Antibody variants against a Zn-ribbon domain-containing OB-fold protein

The target is a bacterial Zn-ribbon domain-containing OB-fold protein.

Target sequence (residues named without a prefix): MEYPLPFERYNSALKKNILLGLKCRQCQKITCPPQMTCQECSSFDLEITELGGTGTIQTYTTIYIAAENRENEVPYVIVLVELEEGPWIMGELSAINPEEASLDMIGKRVRMGNRVFPGDRYSNGSAARPVFYRLD

Starting antibody Fv (heavy chain H: and light chain L:, each numbered sequentially): VH: EVQLVQSGAEVKKPGSSVKVSCKASGGTFSNAYISWVRQAPGQGLEWMGAILVVVGMTNYAQKFQGRVTITADESTSTAYMELSSLRSEDTAVYYCARVSLRDSDSRYWGQGTLVTVSS VL: NFMLTQPHSVSESPGKTVTISCTRSSGSIGNYYVQWYQQRPGSAPTTVIYETNKRPSGVPDRFSGSIDSSSNSASLTISGLKTEDEADYYCQSYDSSTKEKIFGGGTKLTVL

The predicted pose of the binder on its target:
Amino acid sequence: MEYPLPFERYNSALKKNILLGLKCRQCQKITCPPQMTCQECSSFDLEITELGGTGTIQTYTTIYIAAENRENEVPYVIVLVELEEGPWIMGELSAINPEEASLDMIGKRVRMGNRVFPGDRYSNGSAARPVFYRLD
Amino acid sequence: EVQLVQSGAEVKKPGSSVKVSCKASGGTFSNAYISWVRQAPGQGLEWMGAILVVVGMTNYAQKFQGRVTITADESTSTAYMELSSLRSEDTAVYYCARVSLRDSDSRYWGQGTLVTVSS
Amino acid sequence: NFMLTQPHSVSESPGKTVTISCTRSSGSIGNYYVQWYQQRPGSAPTTVIYETNKRPSGVPDRFSGSIDSSSNSASLTISGLKTEDEADYYCQSYDSSTKEKIFGGGTKLTVL
Repeated sequence: MEYPLPFERYNSALKKNILLGLKCRQCQKITCPPQMTCQECSSFDLEITELGGTGTIQTYTTIYIAAENRENEVPYVIVLVELEEGPWIMGELSAINPEEASLDMIGKRVRMGNRVFPGDRYSNGSAARPVFYRLD
Repeated sequence: EVQLVQSGAEVKKPGSSVKVSCKASGGTFSNAYISWVRQAPGQGLEWMGAILVVVGMTNYAQKFQGRVTITADESTSTAYMELSSLRSEDTAVYYCARVSLRDSDSRYWGQGTLVTVSS
Repeated sequence: NFMLTQPHSVSESPGKTVTISCTRSSGSIGNYYVQWYQQRPGSAPTTVIYETNKRPSGVPDRFSGSIDSSSNSASLTISGLKTEDEADYYCQSYDSSTKEKIFGGGTKLTVL
């Protein structure tokens, strides 16, 4: 059995602002970020699909203590987004004053872009991560 | 409006190779799943393989494994199918077909490319 | 690989309804999506049904797809039959063990 969407494939598409997920051929549920099995029925029979990257904010948190090499980026806001296709994914919320993050954001619509981070001393090069932008 | 335009008809000798192109216009090419399907004269459709353009992942029908190579060039929005060690049984019309990963009702077929294998 | 068996030909009059069957020889037809393709003489195929029962944009709603688990078959139904529907029709499904797409043998629809 060959797993269709290892990290390198997922991330290379994300660098092109293409969000890939896995659609179960047995139950049709979509998993993103990718996992080895369907998160609904545990099947290994998965096909690659693309998600639109739009969804709604389900919760947020503000990060005040940065990882190494991000000390001048704090504070920043991380959101948990329910995509229109069903999966929940995390990403940074852009274009916001972090001190104004509040419960009023819950339920607001967002669109995904991407942010490419340089490698750190423990990783194998650059990686893309989701970044969300509020919609009008 | 998406269109798939394939390269022209070819006449080939047994043992040689053919490379058919499929140029997409309109729509996003990177999120395309492109299949190659052939039809021998008077026969039905036969799936040969496919490529998911954004990651370069290919799947081939077992019958063609080792003889077929499917590639894509994002800079020209063109997919290719190369079939080697040609035999007379490979005489067929070769089609490309596109499905969008984002919008699965976005489905299009190329016009077909006749490949004739004769001595 | 499994086989998808279709009737060789079917015929019906304009305005009537025709059903084309597609029977899977092994494994459940309902476990994987079925596509249907139309091919008019001298032309490339077009997709008329995808994901078992969905129509691409531009395909009339008189085309419909369904599954019958008891006969292990899929069906393409064309109501309000028109002379322009005269074509060959192919079903297609997925073989998960070989990761291949498998076509049925095709059905010639004649509209009298």

Every structure and effect described here comes from computational prediction rather than measurement.

1. In our computational screen, L:N31I with L:Y32A is predicted to weaken binding greatly relative to the starting design. Originally, L:N31 only grazes R25 and Q26, while L:Y32 rests against R25 and hydrogen-bonds to Q26 and D45. The candidate cannot be placed reliably on the target, plausibly because alanine offers that target loop neither a ring nor a hydroxyl.

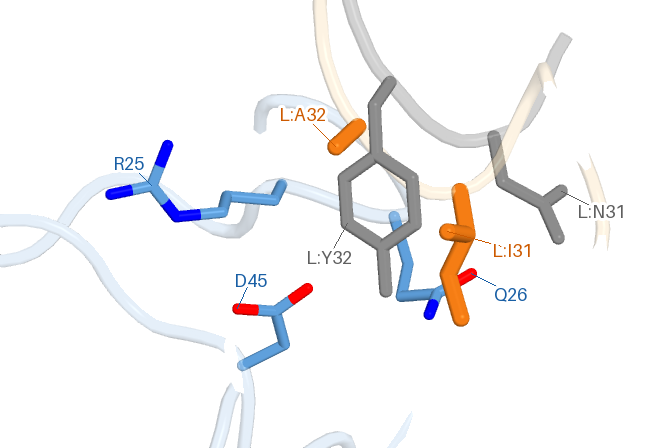
L:N31I and L:Y32A near R25, Q26 and D45, with old side chains gray, new ones orange and target residues blue. The close-ups each come from a single predicted structure, whose polar contacts are dashed; the text counts only contacts that most of the models share.

2. For H:V53T with H:M57K, the predicted binding verdict is strongly unfavorable. H:V53 makes no consistent contact, but H:M57 lies against R9 and I48. No dependable complex emerges, so repulsion between lysine and R9, or lost nonpolar packing, can only be inferred.

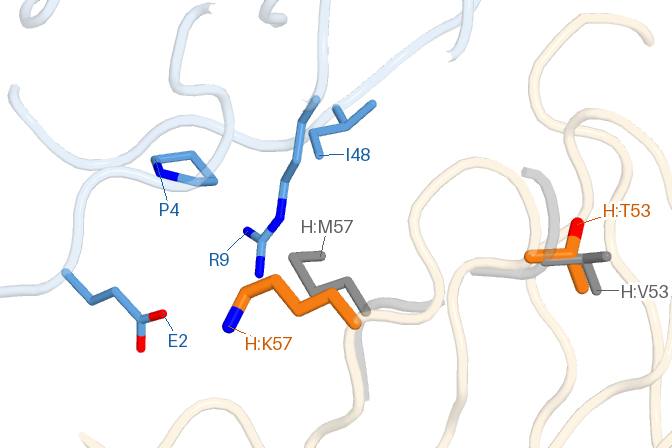
H:M57K and H:V53T overlaid on the earlier pose, with E2, P4, R9 and I48.

3. The H:S30L, H:G56D candidate's computed affinity appears higher than that of the running best. Serine hardly reaches I18, whereas leucine packs against it, a likely hydrophobic benefit. H:56 has no steady contact before or after, though it may contribute. Elsewhere, L:Y32 gains packing on D45, while hydrogen bonds from the H:V54 backbone to K16 and from L:Y33 to K23 disappear. Both mutations are carried forward.

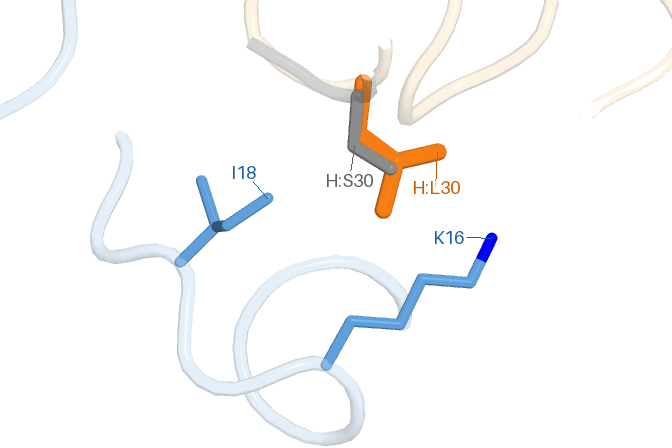
H:S30L beside K16 and I18.

4. Next to the running best, the H:Y33H, L:Y32F candidate is predicted to bind worse. H:33 loses a marginal contact with I48. L:F32 still leans on R25 but gives up packing on D45 and, lacking a hydroxyl, the hydrogen bonds to Q26 and D45. This suggests that the ring alone does only part of tyrosine's job.

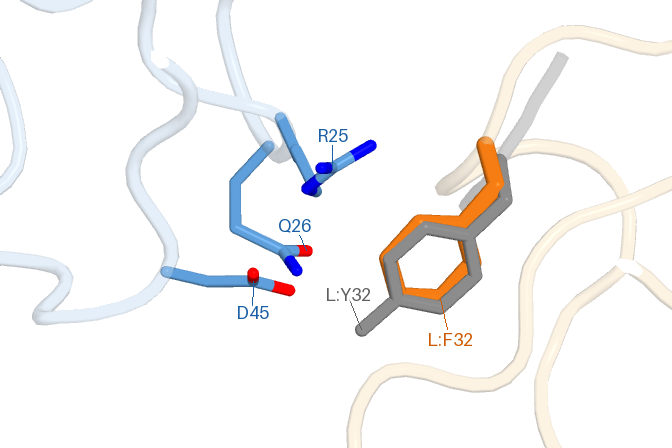
L:Y32F with R25, Q26 and D45.

5. Carrying H:L30V and L:S96D, the antibody is expected to be a weaker binder than the running best. The shorter valine still meets I18. L:S96 only brushes M1 and D45, whereas aspartate sets a negative charge close to D45, and L:Y32 stops packing there. A disturbance around D45 is a reasonable explanation.

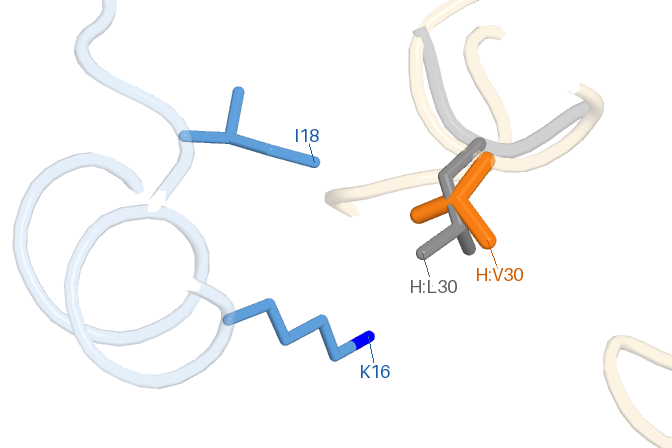
H:L30V beside K16 and I18.

6. In the screen, H:V54K, L:Y32K and L:S96H together are predicted to weaken binding sharply. One lysine replaces a valine seated on nonpolar A13 and I18, and the other replaces the tyrosine lying against positively charged R25. Both sites seem ill suited to lysine, while L:S96 has little contact to lose. The model finds no convincing arrangement.

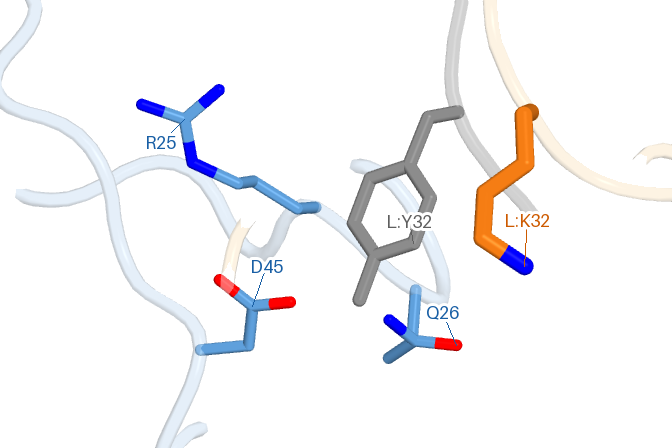
L:Y32K overlaid on the earlier pose, with R25, Q26 and D45.

7. For H:V55D, H:R102Y and L:S96M, the computed verdict is unfavorable. The antibody docks differently: H:55 moves from R9 to M36, H:102 from E50 to R9 and I48, and L:96 from the fringe of M1 and D45 to C41. These contacts belong to another binding mode and apparently do not make up for those they replace.

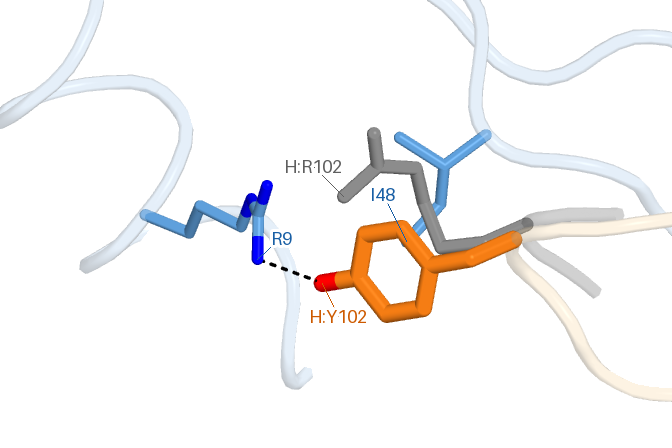
H:R102Y with R9 and I48, the old binder superimposed on the new pose.

8. The modelled affinity of the H:L52W, H:V55D, L:N31E candidate appears far lower than that of the running best. Beforehand, H:L52 packs against I48 and H:V55 against R9, while L:N31 skims R25 and Q26. The new geometry is uncertain, but tryptophan may be too bulky, and aspartate may replace valine's nonpolar surface poorly.

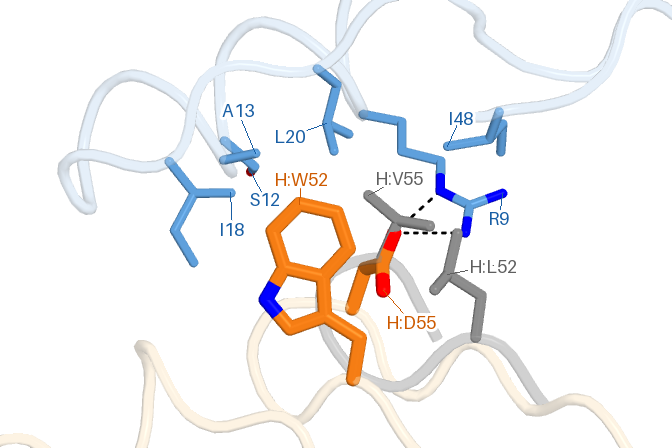
H:V55D and H:L52W amid R9, A13, I18, L20 and I48.

9. Against the running best, the H:A32L, L:S96K candidate is predicted to bind worse. H:32 makes no steady contact in either form, while L:K96 turns serine's glancing touch on M1 and D45 into packing. H:L30 also gains K16, H:V54 gains L20, and L:Y33 bonds to K23 again. However, L:Y32 loses its hydrogen bond and packing with D45, which may outweigh these additions.

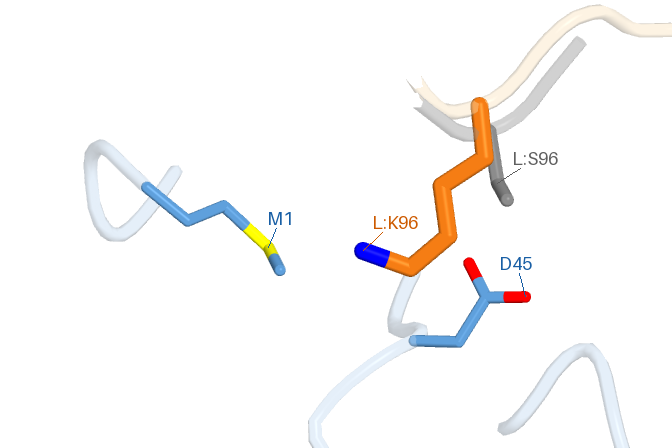
L:S96K beside M1 and D45.

10. With H:V55E and H:M57Q, the antibody is expected to be a much weaker binder than the running best. Both positions still pack against R9, and glutamine adds a hydrogen bond to it, but methionine's contact with I48 is gone. Meanwhile, H:L101 gains backbone hydrogen bonds with T49 and E50, and L:E51 forms a salt bridge with K23. The contacts do not readily explain so large a drop, though burying polar groups may be costly.

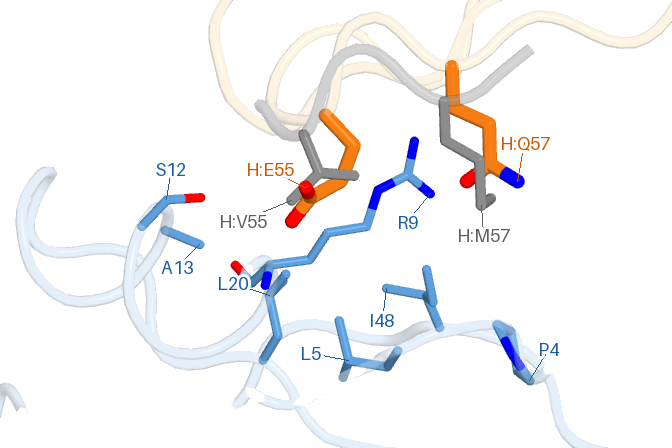
H:V55E and H:M57Q among target residues including R9, A13 and I48.

11. Our screen predicts that H:V99I with H:R102F weakens binding severely. H:V99 has no lasting target contact, whereas H:R102 lies against E50. Phenylalanine removes a positive charge beside that acid, and isoleucine might alter the binder's loop, but no trustworthy pose is available to distinguish these possibilities.

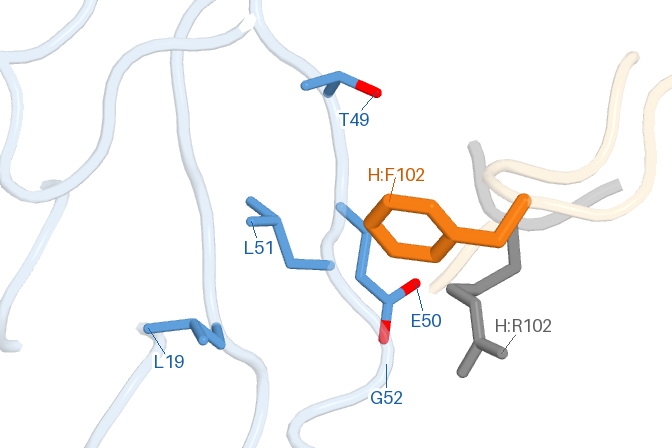
H:R102F overlaid on the earlier pose, near T49, E50 and G52.

12. For H:V54E, H:M57D and H:R102Y, the predicted verdict is heavily unfavorable. Acids replace the side chains covering A13 and I18 (H:V54) and R9 and I48 (H:M57), and the arginine beside E50 is removed. The complex is left unresolved, perhaps because charged groups shed water at a cost that nonpolar surfaces cannot repay.

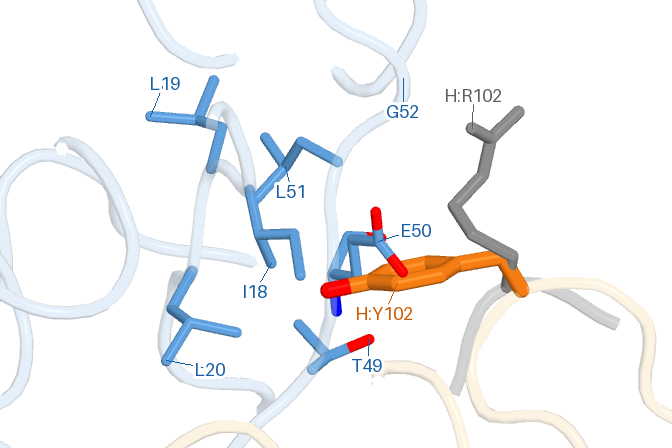
H:R102Y overlaid on the earlier pose, near I18, L20, E50 and G52.

13. The H:L52I, L:Y33R, L:S97P candidate's predicted affinity appears higher than that of the running best. Isoleucine keeps the I48 contact, and L:97 still has no steady partner. L:R33 trades tyrosine's packing and hydrogen bond with Q28 for a salt bridge with E47, which may offset its closeness to positive K23 and R25. H:L30 gains K16, H:V54 gains L20, and the H:V55 backbone bonds to R9, while H:N31 loses packing on E50 and L:Y32 on D45. No mutation can be credited alone, and all three are carried forward.

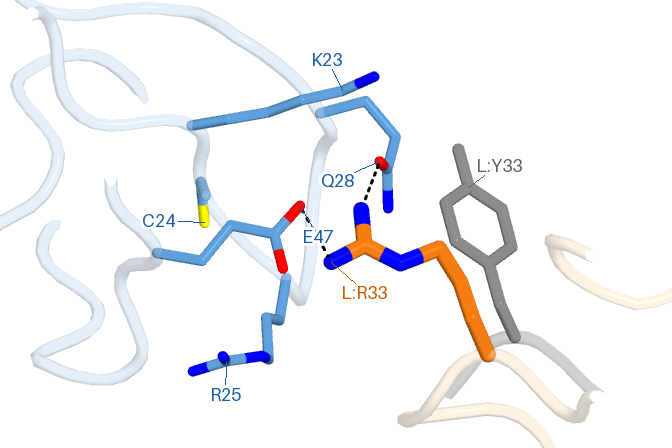
L:Y33R with K23, R25, Q28 and E47.

14. Next to the running best, the H:L30W, H:N31H, L:R33Y candidate is modelled to bind far worse. Tryptophan retains K16 and I18, and histidine keeps the E50 hydrogen bond while adding packing on I18 and E50. L:Y33 hydrogen-bonds to K23 and Q28, but the salt bridge to E47 goes, as does the one between H:E74 and K16. Those losses may contribute, as may the extra bulk at H:30 and H:31.

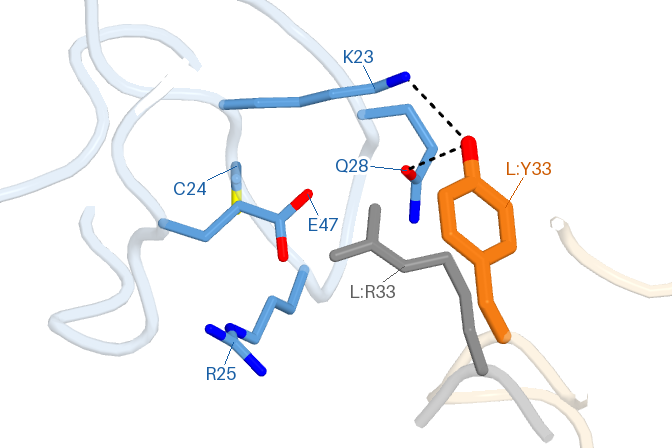
L:R33Y with K23, R25, Q28 and E47.

15. Carrying H:V54I, H:L101H and L:Y32F, the antibody is expected to be a far weaker binder than the running best. Before mutation, H:V54 fits against A13, I18 and L20, and H:L101 covers I48 while its backbone bonds to T49 and E50. No reliable placement results. Crowding at H:54, polarity beside I48 and loss of the L:Y32 hydrogen bond to D45 are all possible causes.

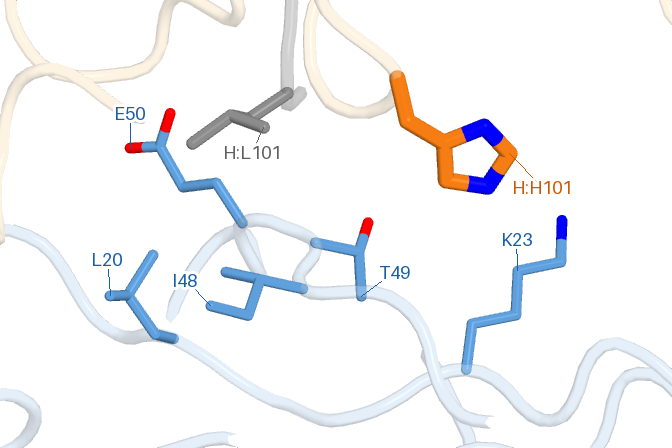
H:L101H overlaid on the earlier pose, near I48, T49 and E50.

16. In the screen, H:D56W with H:R102H is predicted to weaken binding greatly. H:D56 bonds to R9 through its backbone, and H:R102 rests on E50 and G52. The candidate's position is uncertain, but tryptophan may distort the binder's loop, and the shorter, mostly neutral histidine probably suits E50 less well.

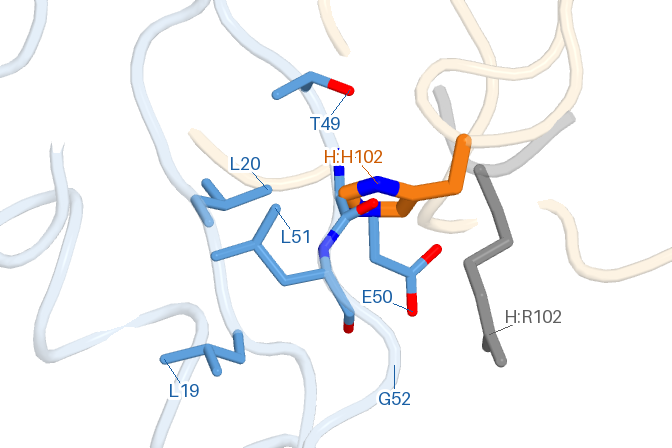
H:R102H overlaid on the earlier pose, near T49, E50 and G52.

17. For H:N31Y, H:V54G and H:L101I, the computed verdict is strongly unfavorable. Tyrosine replaces the asparagine bonded to E50, and glycine leaves no side chain for A13, I18 and L20. Isoleucine, branching near the backbone, could upset the H:101 bonds to T49 and E50. Without a credible complex, these remain inferences.

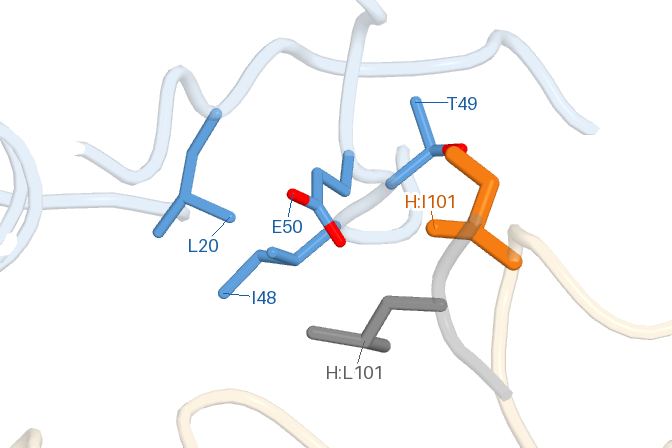
H:L101I overlaid on the earlier pose, with L20, I48, T49 and E50.

The overall best is candidate 13, which carries H:S30L, H:L52I, H:G56D, L:Y33R and L:S97P and is predicted to bind far better than the starting design.

Its sequence: VH: EVQLVQSGAEVKKPGSSVKVSCKASGGTFLNAYISWVRQAPGQGLEWMGAIIVVVDMTNYAQKFQGRVTITADESTSTAYMELSSLRSEDTAVYYCARVSLRDSDSRYWGQGTLVTVSS VL: NFMLTQPHSVSESPGKTVTISCTRSSGSIGNYRVQWYQQRPGSAPTTVIYETNKRPSGVPDRFSGSIDSSSNSASLTISGLKTEDEADYYCQSYDSPTKEKIFGGGTKLTVL

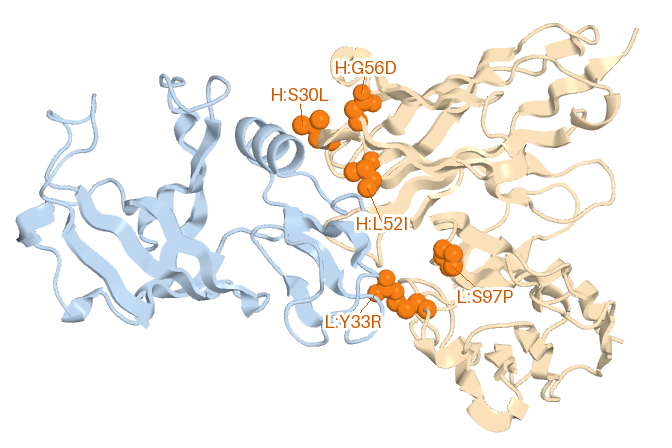
The whole final complex, with the target pale blue, the binder pale orange and side chains that differ from the start as orange spheres.

Against this target, the predictions favor moderately sized nonpolar side chains on the heavy chain: leucine at H:30 on I18, valine at H:54 on A13, I18 and L20, valine at H:55 on R9, and H:I52, H:M57 and H:L101 around I48. Backbone hydrogen bonds to R9, T49 and E50 accompany this packing.

Around it, they favor matched polar partners: asparagine at H:31 and arginine at H:102 for E50, glutamate at H:74 for K16, and arginine at L:33 for E47. Tyrosines at L:32 and L:94 lie against R25, with L:Y32 also hydrogen-bonding to D45.

Because the mutations come in groups, lessons about single positions are tentative. The predictions disfavor charges at H:54, H:55 or H:57, aromatic replacements for H:R102, loss of the L:32 tyrosine, and larger residues at L:96. They favor preserving the nonpolar packing and its polar partners over adding contacts at their expense.